# Mutating a minibinder against methylated-DNA--protein-cysteine methyltransferase

The target is a Streptomyces methylated-DNA--protein-cysteine methyltransferase.

Target sequence: MPENPTARFWWTVRDAPIGPLLLAATTTGLVTVAFHAAEPTVSRTLRRLAERLRAQPVALRERPAGPGDKDCQGAAGEPGARAAGETGAGAGAVDDDGAVEVLRRTSRELDSYFAGTLREFSVPLDWSLLSDFHSRVLSTLARTVAYGRVTGYQDLARAVGEPGAARAVGVAMGANPLPVVVPCHRVVESDGGIGGFSGGLETKRSLLALEGVLPPPLFE

Starting binder sequence: MSEEFRKMLVKEASDFRKEYEKSGGDFEKFIPDKYKDNLDGLIKHLKWLLKATENPEGYTEETKKEMKKIRKKIKEFIEFLEKRKKQ

Predicted complex (target, then binder):
Amino acid sequence: MPENPTARFWWTVRDAPIGPLLLAATTTGLVTVAFHAAEPTVSRTLRRLAERLRAQPVALRERPAGPGDKDCQGAAGEPGARAAGETGAGAGAVDDDGAVEVLRRTSRELDSYFAGTLREFSVPLDWSLLSDFHSRVLSTLARTVAYGRVTGYQDLARAVGEPGAARAVGVAMGANPLPVVVPCHRVVESDGGIGGFSGGLETKRSLLALEGVLPPPLFE
Amino acid sequence: MSEEFRKMLVKEASDFRKEYEKSGGDFEKFIPDKYKDNLDGLIKHLKWLLKATENPEGYTEETKKEMKKIRKKIKEFIEFLEKRKKQ
């Protein structure tokens, strides 16, 4: 049997109007967005991801490369010449172009989202951190609650076919590893409260204000 | 309603009172600049704040008393804005 490769995930930190975000991706897709991406939060998040994914973190370059950049030389396909020109030594680790492209695409889409010009994310998602129930709740949310709209916990529970499960829906919102992209900020309480949020209520309010759901704070 | 959200609402209500006092109690001067061409948006925000602060559960007795006064002023401001819209 061929040797199984060590599983890896790629990550980067990028700035955003709501503070720095950690992005992590696998070859399947974007697997994590984390708020407040400064130490010690970055290290703690990566440790938890490595444990949950059974995979090792690989840092993307400080600045993501543009589309079409390659981690290996185009001429590296020359037969026989690789004895002298191999790219493995000193040039850096082999990147997985799929996961790196996911991170670059996510960064571009996040730029457009915070600029107010993108209303729907199209980056592929890796749901592997979620239970079947949590992934069903979160995928239903992403499919049915558009930019600038909100839903309630009970309404979402009904939408997933579990009308008595509003509390379990709330747990699913707190377990969302992909906030912003999977829009748990759009789930609010029926009594006028905006509910909890893993990034803090100031961040939730900022996202809702960006989407035109709430005005920004009355006085700044 | 979470404790964190209650604290956020108390802060916004306190800021409302502070800015109203800073205006000299003049509703016309009190209208934030960003809302001068969007009175419907301001009214919507104030109504949301009234709804969000409607339940006194979880507030201290001091906060309940202060919130009652601020909520009354918010209602008065909404009434002023609705009248101004019709002119």

Every structure and binding verdict here comes from a computed prediction, not a measurement.

## Step 1: P32L

Q: The binder's loop residue P32 rests against target F219. Does P32L favour binding or disfavour it?

A: It is predicted to disfavour it, so the starting binder remains the parent sequence, the best design so far. No reliable pose emerges. Proline's rigid ring may shape the loop in a way leucine cannot.

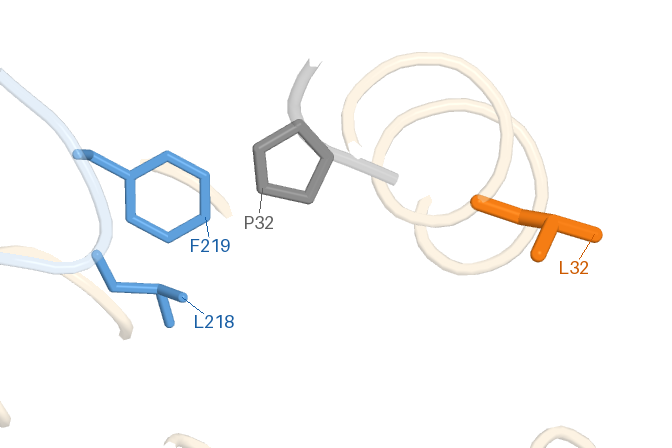
P32L overlaid on the parent's pose near target L218 and F219, with the old side chain gray, the new one orange and target residues blue. These views use one predicted model apiece and draw its polar contacts as dashes; some don't hold up in repeat predictions, and the text doesn't count them.

## Step 2: F16M/P32Y

Q: Binder F16, in helix 1, and P32 both touch target F219. Could F16M/P32Y weaken the interaction?

A: Yes, weaker binding is predicted, and neither mutation is kept. The new contacts are uncertain. Losing proline again is a plausible cause, but the two effects cannot be separated.

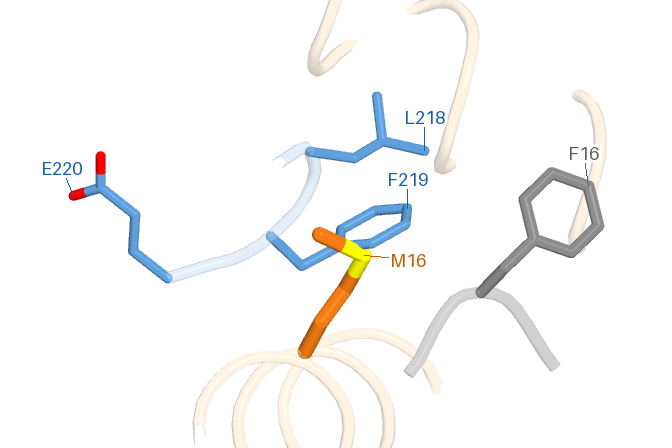
F16M overlaid on the parent's pose, near target L218, F219 and E220.

## Step 3: F16L

Q: F16L alone replaces the binder's aromatic ring beside target F219. Is it worth making?

A: Not for binding; little change is expected, and the parent sequence stays. L16 still meets F219, suggesting that this contact does not require a ring.

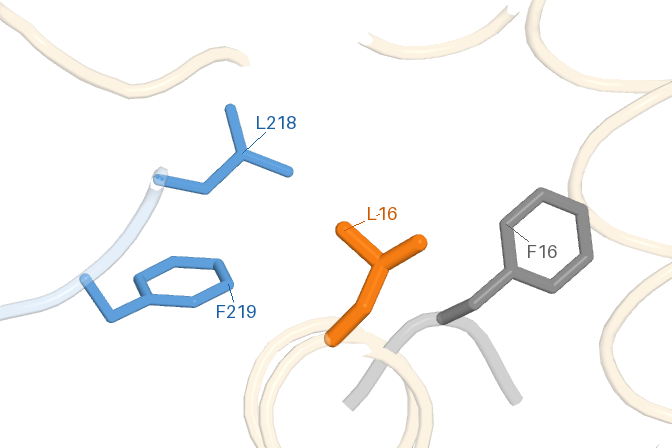
F16L beside target L218 and F219.

## Step 4: W48A

Q: Binder W48, in helix 2, lies against target L214. What would you expect from W48A?

A: Expect weaker binding; the mutation is dropped. The variant cannot be placed with confidence. Alanine's methyl group probably leaves empty much of the space that tryptophan fills.

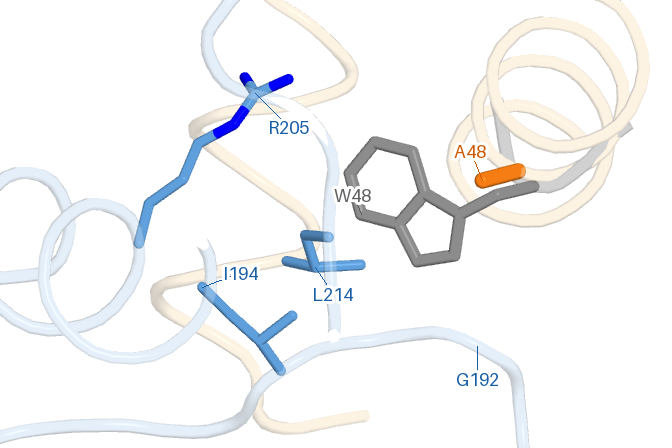
W48A overlaid on the parent's pose, near target G192, I194, R205 and L214.

## Step 5: E12M

Q: Binder E12, in helix 1, forms a salt bridge with target R205 and a hydrogen bond to the backbone of target L218. Is E12M likely to hurt the interaction?

A: Yes, it is predicted to hurt, so E12 stays. The resulting pose is uncertain, but methionine has no charge and accepts hydrogen bonds poorly, so it presumably loses both links.

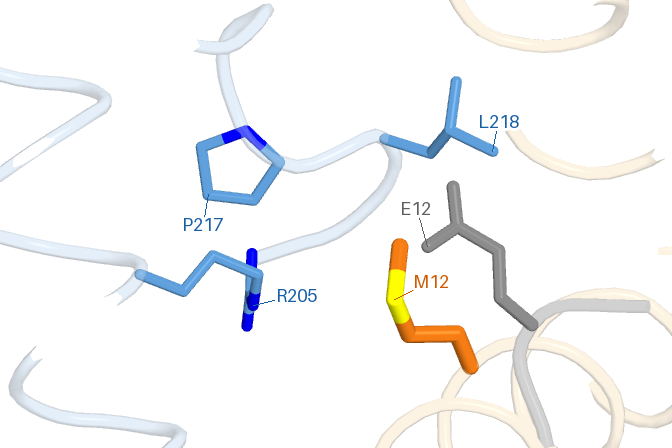
E12M beside target R205, P217 and L218.

## Step 6: F16T

Q: F16T puts a small polar residue where binder F16 meets target F219. Good idea or bad idea for binding?

A: Neither, really. Predicted binding holds steady, and F16 is retained. T16 also touches F219. With both leucine and threonine tolerated, this position seems undemanding about size.

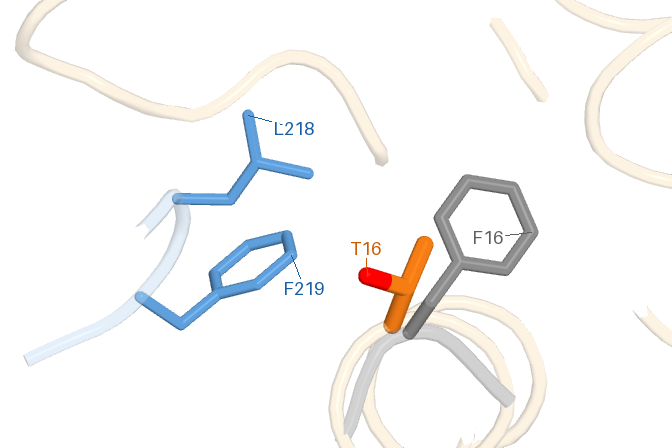
F16T near target L218 and F219, with the parent binder overlaid on the new pose.

## Step 7: A52L

Q: Binder A52, in helix 2, only grazes target G192. Does A52L favour binding or disfavour it?

A: It strongly favours it in the prediction, and joins the parent sequence. L52 settles against G192, while binder M8 gains contact with target E202. Glycine has no side chain, so a longer nonpolar residue can probably reach and cover backbone that alanine leaves exposed.

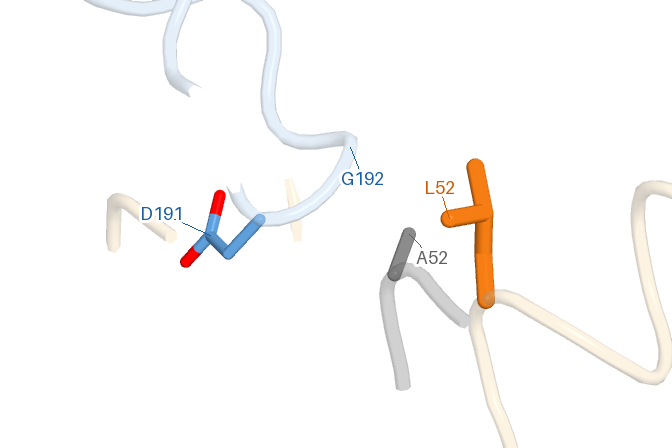
A52L beside target D191 and G192.

## Step 8: L42E

Q: Binder L42, in helix 2, makes only marginal contact with target L218. Could L42E weaken the interaction?

A: Yes, a large loss is predicted, and L42 stays. E42 has no consistent contact with the target. So small a contact change hardly explains the result; perhaps the charge disrupts the binder's own hydrophobic packing.

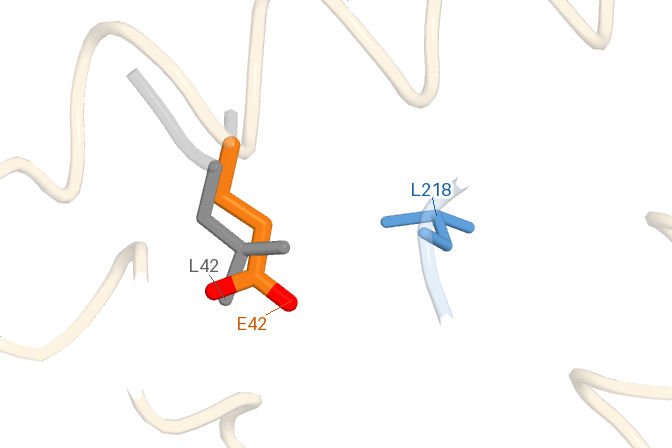
L42E beside target L218.

## Step 9: K34M/L52M

Q: The binder's loop residue K34 hydrogen-bonds to the backbone of target P217, touches target L218 and forms a salt bridge with target E220. Binder L52 covers target G192. Is K34M/L52M worth making?

A: Probably, yes. A gain in binding is predicted, and both mutations carry forward. M34 lies against target P216, and M52 keeps the G192 contact. Nonpolar packing may suit this proline-rich stretch, though this step alone cannot credit either mutation.

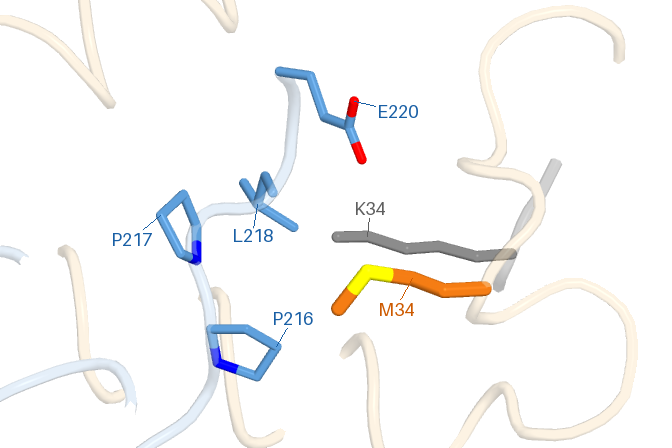
K34M beside target P216, P217, L218 and E220.

## Step 10: M34K

Q: Binder M34 now touches target P216. What would you expect if M34K restored lysine while M52 remained?

A: Expect weaker binding, so M34 stays. K34 regains its hydrogen bond to the backbone of target P217. This comparison isolates a benefit from methionine at position 34, perhaps because covering a proline ring gains more than a hydrogen bond that competes with water.

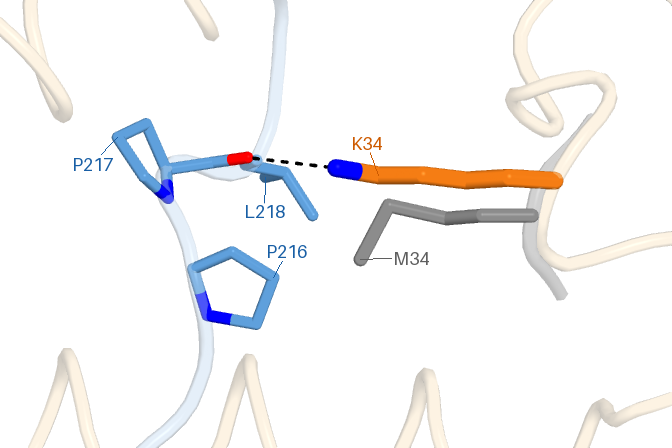
M34K beside target P216, P217 and L218.

## Step 11: H45F/M52L

Q: In the binder's helix 2, H45 sits against target P215 and L218, and M52 against target G192. Is H45F/M52L likely to hurt the interaction?

A: Yes, it is predicted to hurt badly, and the pair is discarded. No dependable pose is found. Leucine has already served well at position 52, which makes H45F the likelier cause without proving it.

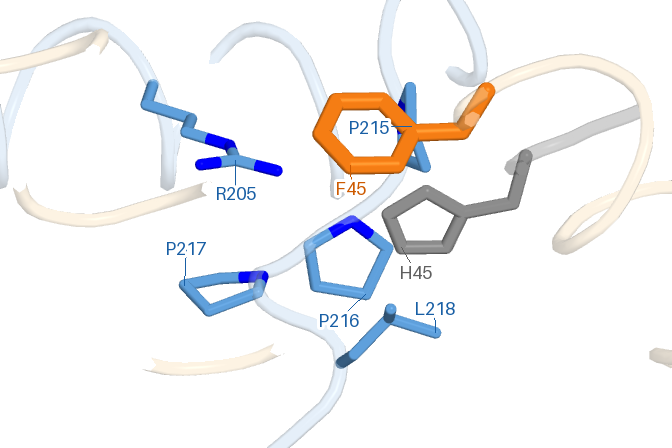
H45F overlaid on the parent's pose, near target R205 and P215 through L218.

## Step 12: E4L/W48Y

Q: Binder E4, in helix 1, touches target L201, while binder W48 now leans on target R205 and P215. E4L/W48Y: good idea or bad idea for binding?

A: Predicted binding drops sharply, so the parent sequence stands. The new contacts cannot be read reliably. Tyrosine may cover too little of tryptophan's footprint, or leucine may suit a partly exposed site poorly; neither mutation is tested alone.

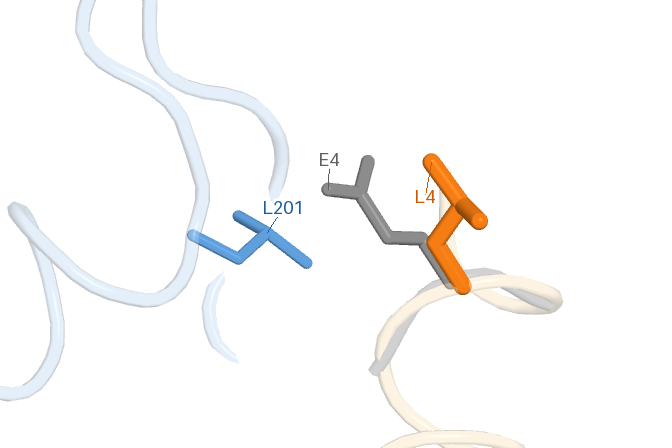
E4L overlaid on the parent's pose, near target L201.

## Step 13: H45F

Q: With M52 left in place, H45F changes only the binder residue facing target P215 and L218. Does it favour binding or disfavour it?

A: It is predicted to disfavour it strongly, and is not kept. Again the pose is uncertain. H45F alone is therefore enough for a large loss, possibly because phenylalanine lacks histidine's polar nitrogens. H45 hydrogen-bonds to target R205 in the starting model, although that bond is not seen with the current parent sequence.

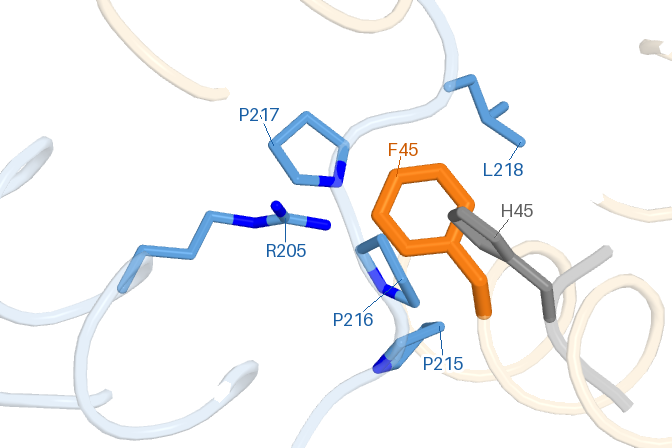
H45F beside target R205 and P215 through L218.

## Step 14: H45L

Q: H45L offers target P215 and L218 a branched aliphatic side chain in place of the binder's histidine. Could it weaken the interaction?

A: Yes, much weaker binding is expected, and H45 stays. Yet L45 keeps both contacts. Binder M8 and F16 also gain contacts with target R205 and L218 respectively, and binder Y35 hydrogen-bonds to the backbone of target P216. These contacts do not explain the loss. Both nonpolar replacements fare poorly, suggesting that histidine's polarity or particular shape matters.

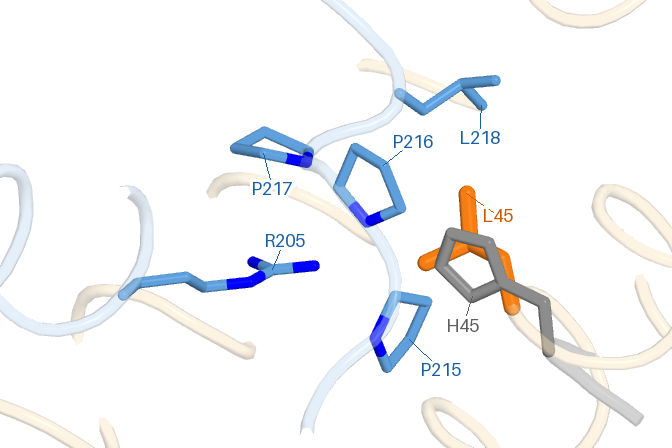
H45L beside target R205 and P215 through L218.

## Step 15: F30I

Q: The binder's loop residue F30 presses against target F219. Is F30I worth making?

A: Probably, yes. Stronger binding is predicted, and the mutation is kept. I30 only brushes F219, so direct contact does not account for the gain. The smaller side chain may let the loop settle more comfortably.

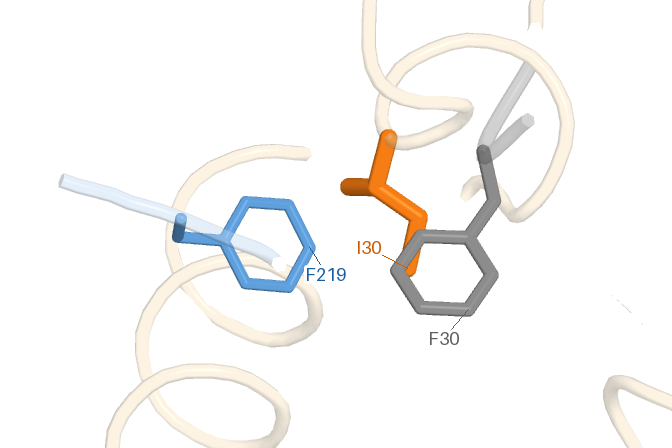
F30I beside target F219.

## The final design: F30I/K34M/A52M

The best design overall carries these three mutations and is predicted to bind far better than the start, with a confidently modelled interface.

Final binder sequence: MSEEFRKMLVKEASDFRKEYEKSGGDFEKIIPDMYKDNLDGLIKHLKWLLKMTENPEGYTEETKKEMKKIRKKIKEFIEFLEKRKKQ

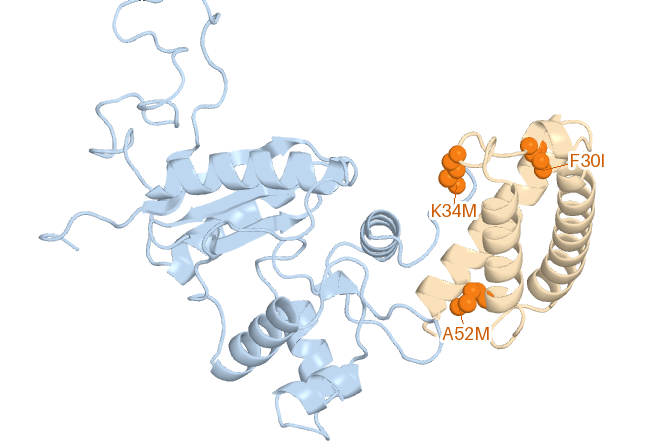
The final complex, with the target pale blue, the binder pale orange and the side chains changed by F30I/K34M/A52M as orange spheres.

## What this target wants from a binder

The predictions favour mostly nonpolar coverage of two target loops, around G192–I194 and L214–F219, and of the helix between them, with an acidic partner for target R205.

On the binder, E12 supplies that charge and bonds to the backbone of target L218. The models prefer histidine at 45 against target P215 and L218, a broad tryptophan at 48 against target R205, L214 and P215, and proline at 32 beside target F219. They also favour methionine over lysine at 34, leucine or methionine at 52 to reach target G192, and isoleucine over phenylalanine at 30. Binder F5 and M8 cover the region around target L201, though neither is varied, while position 16 tolerates leucine or threonine.

The predictions argue against removing the binder's charge at 12, replacing its proline at 32, shrinking W48 to alanine, putting glutamate at 42 or making position 45 purely nonpolar.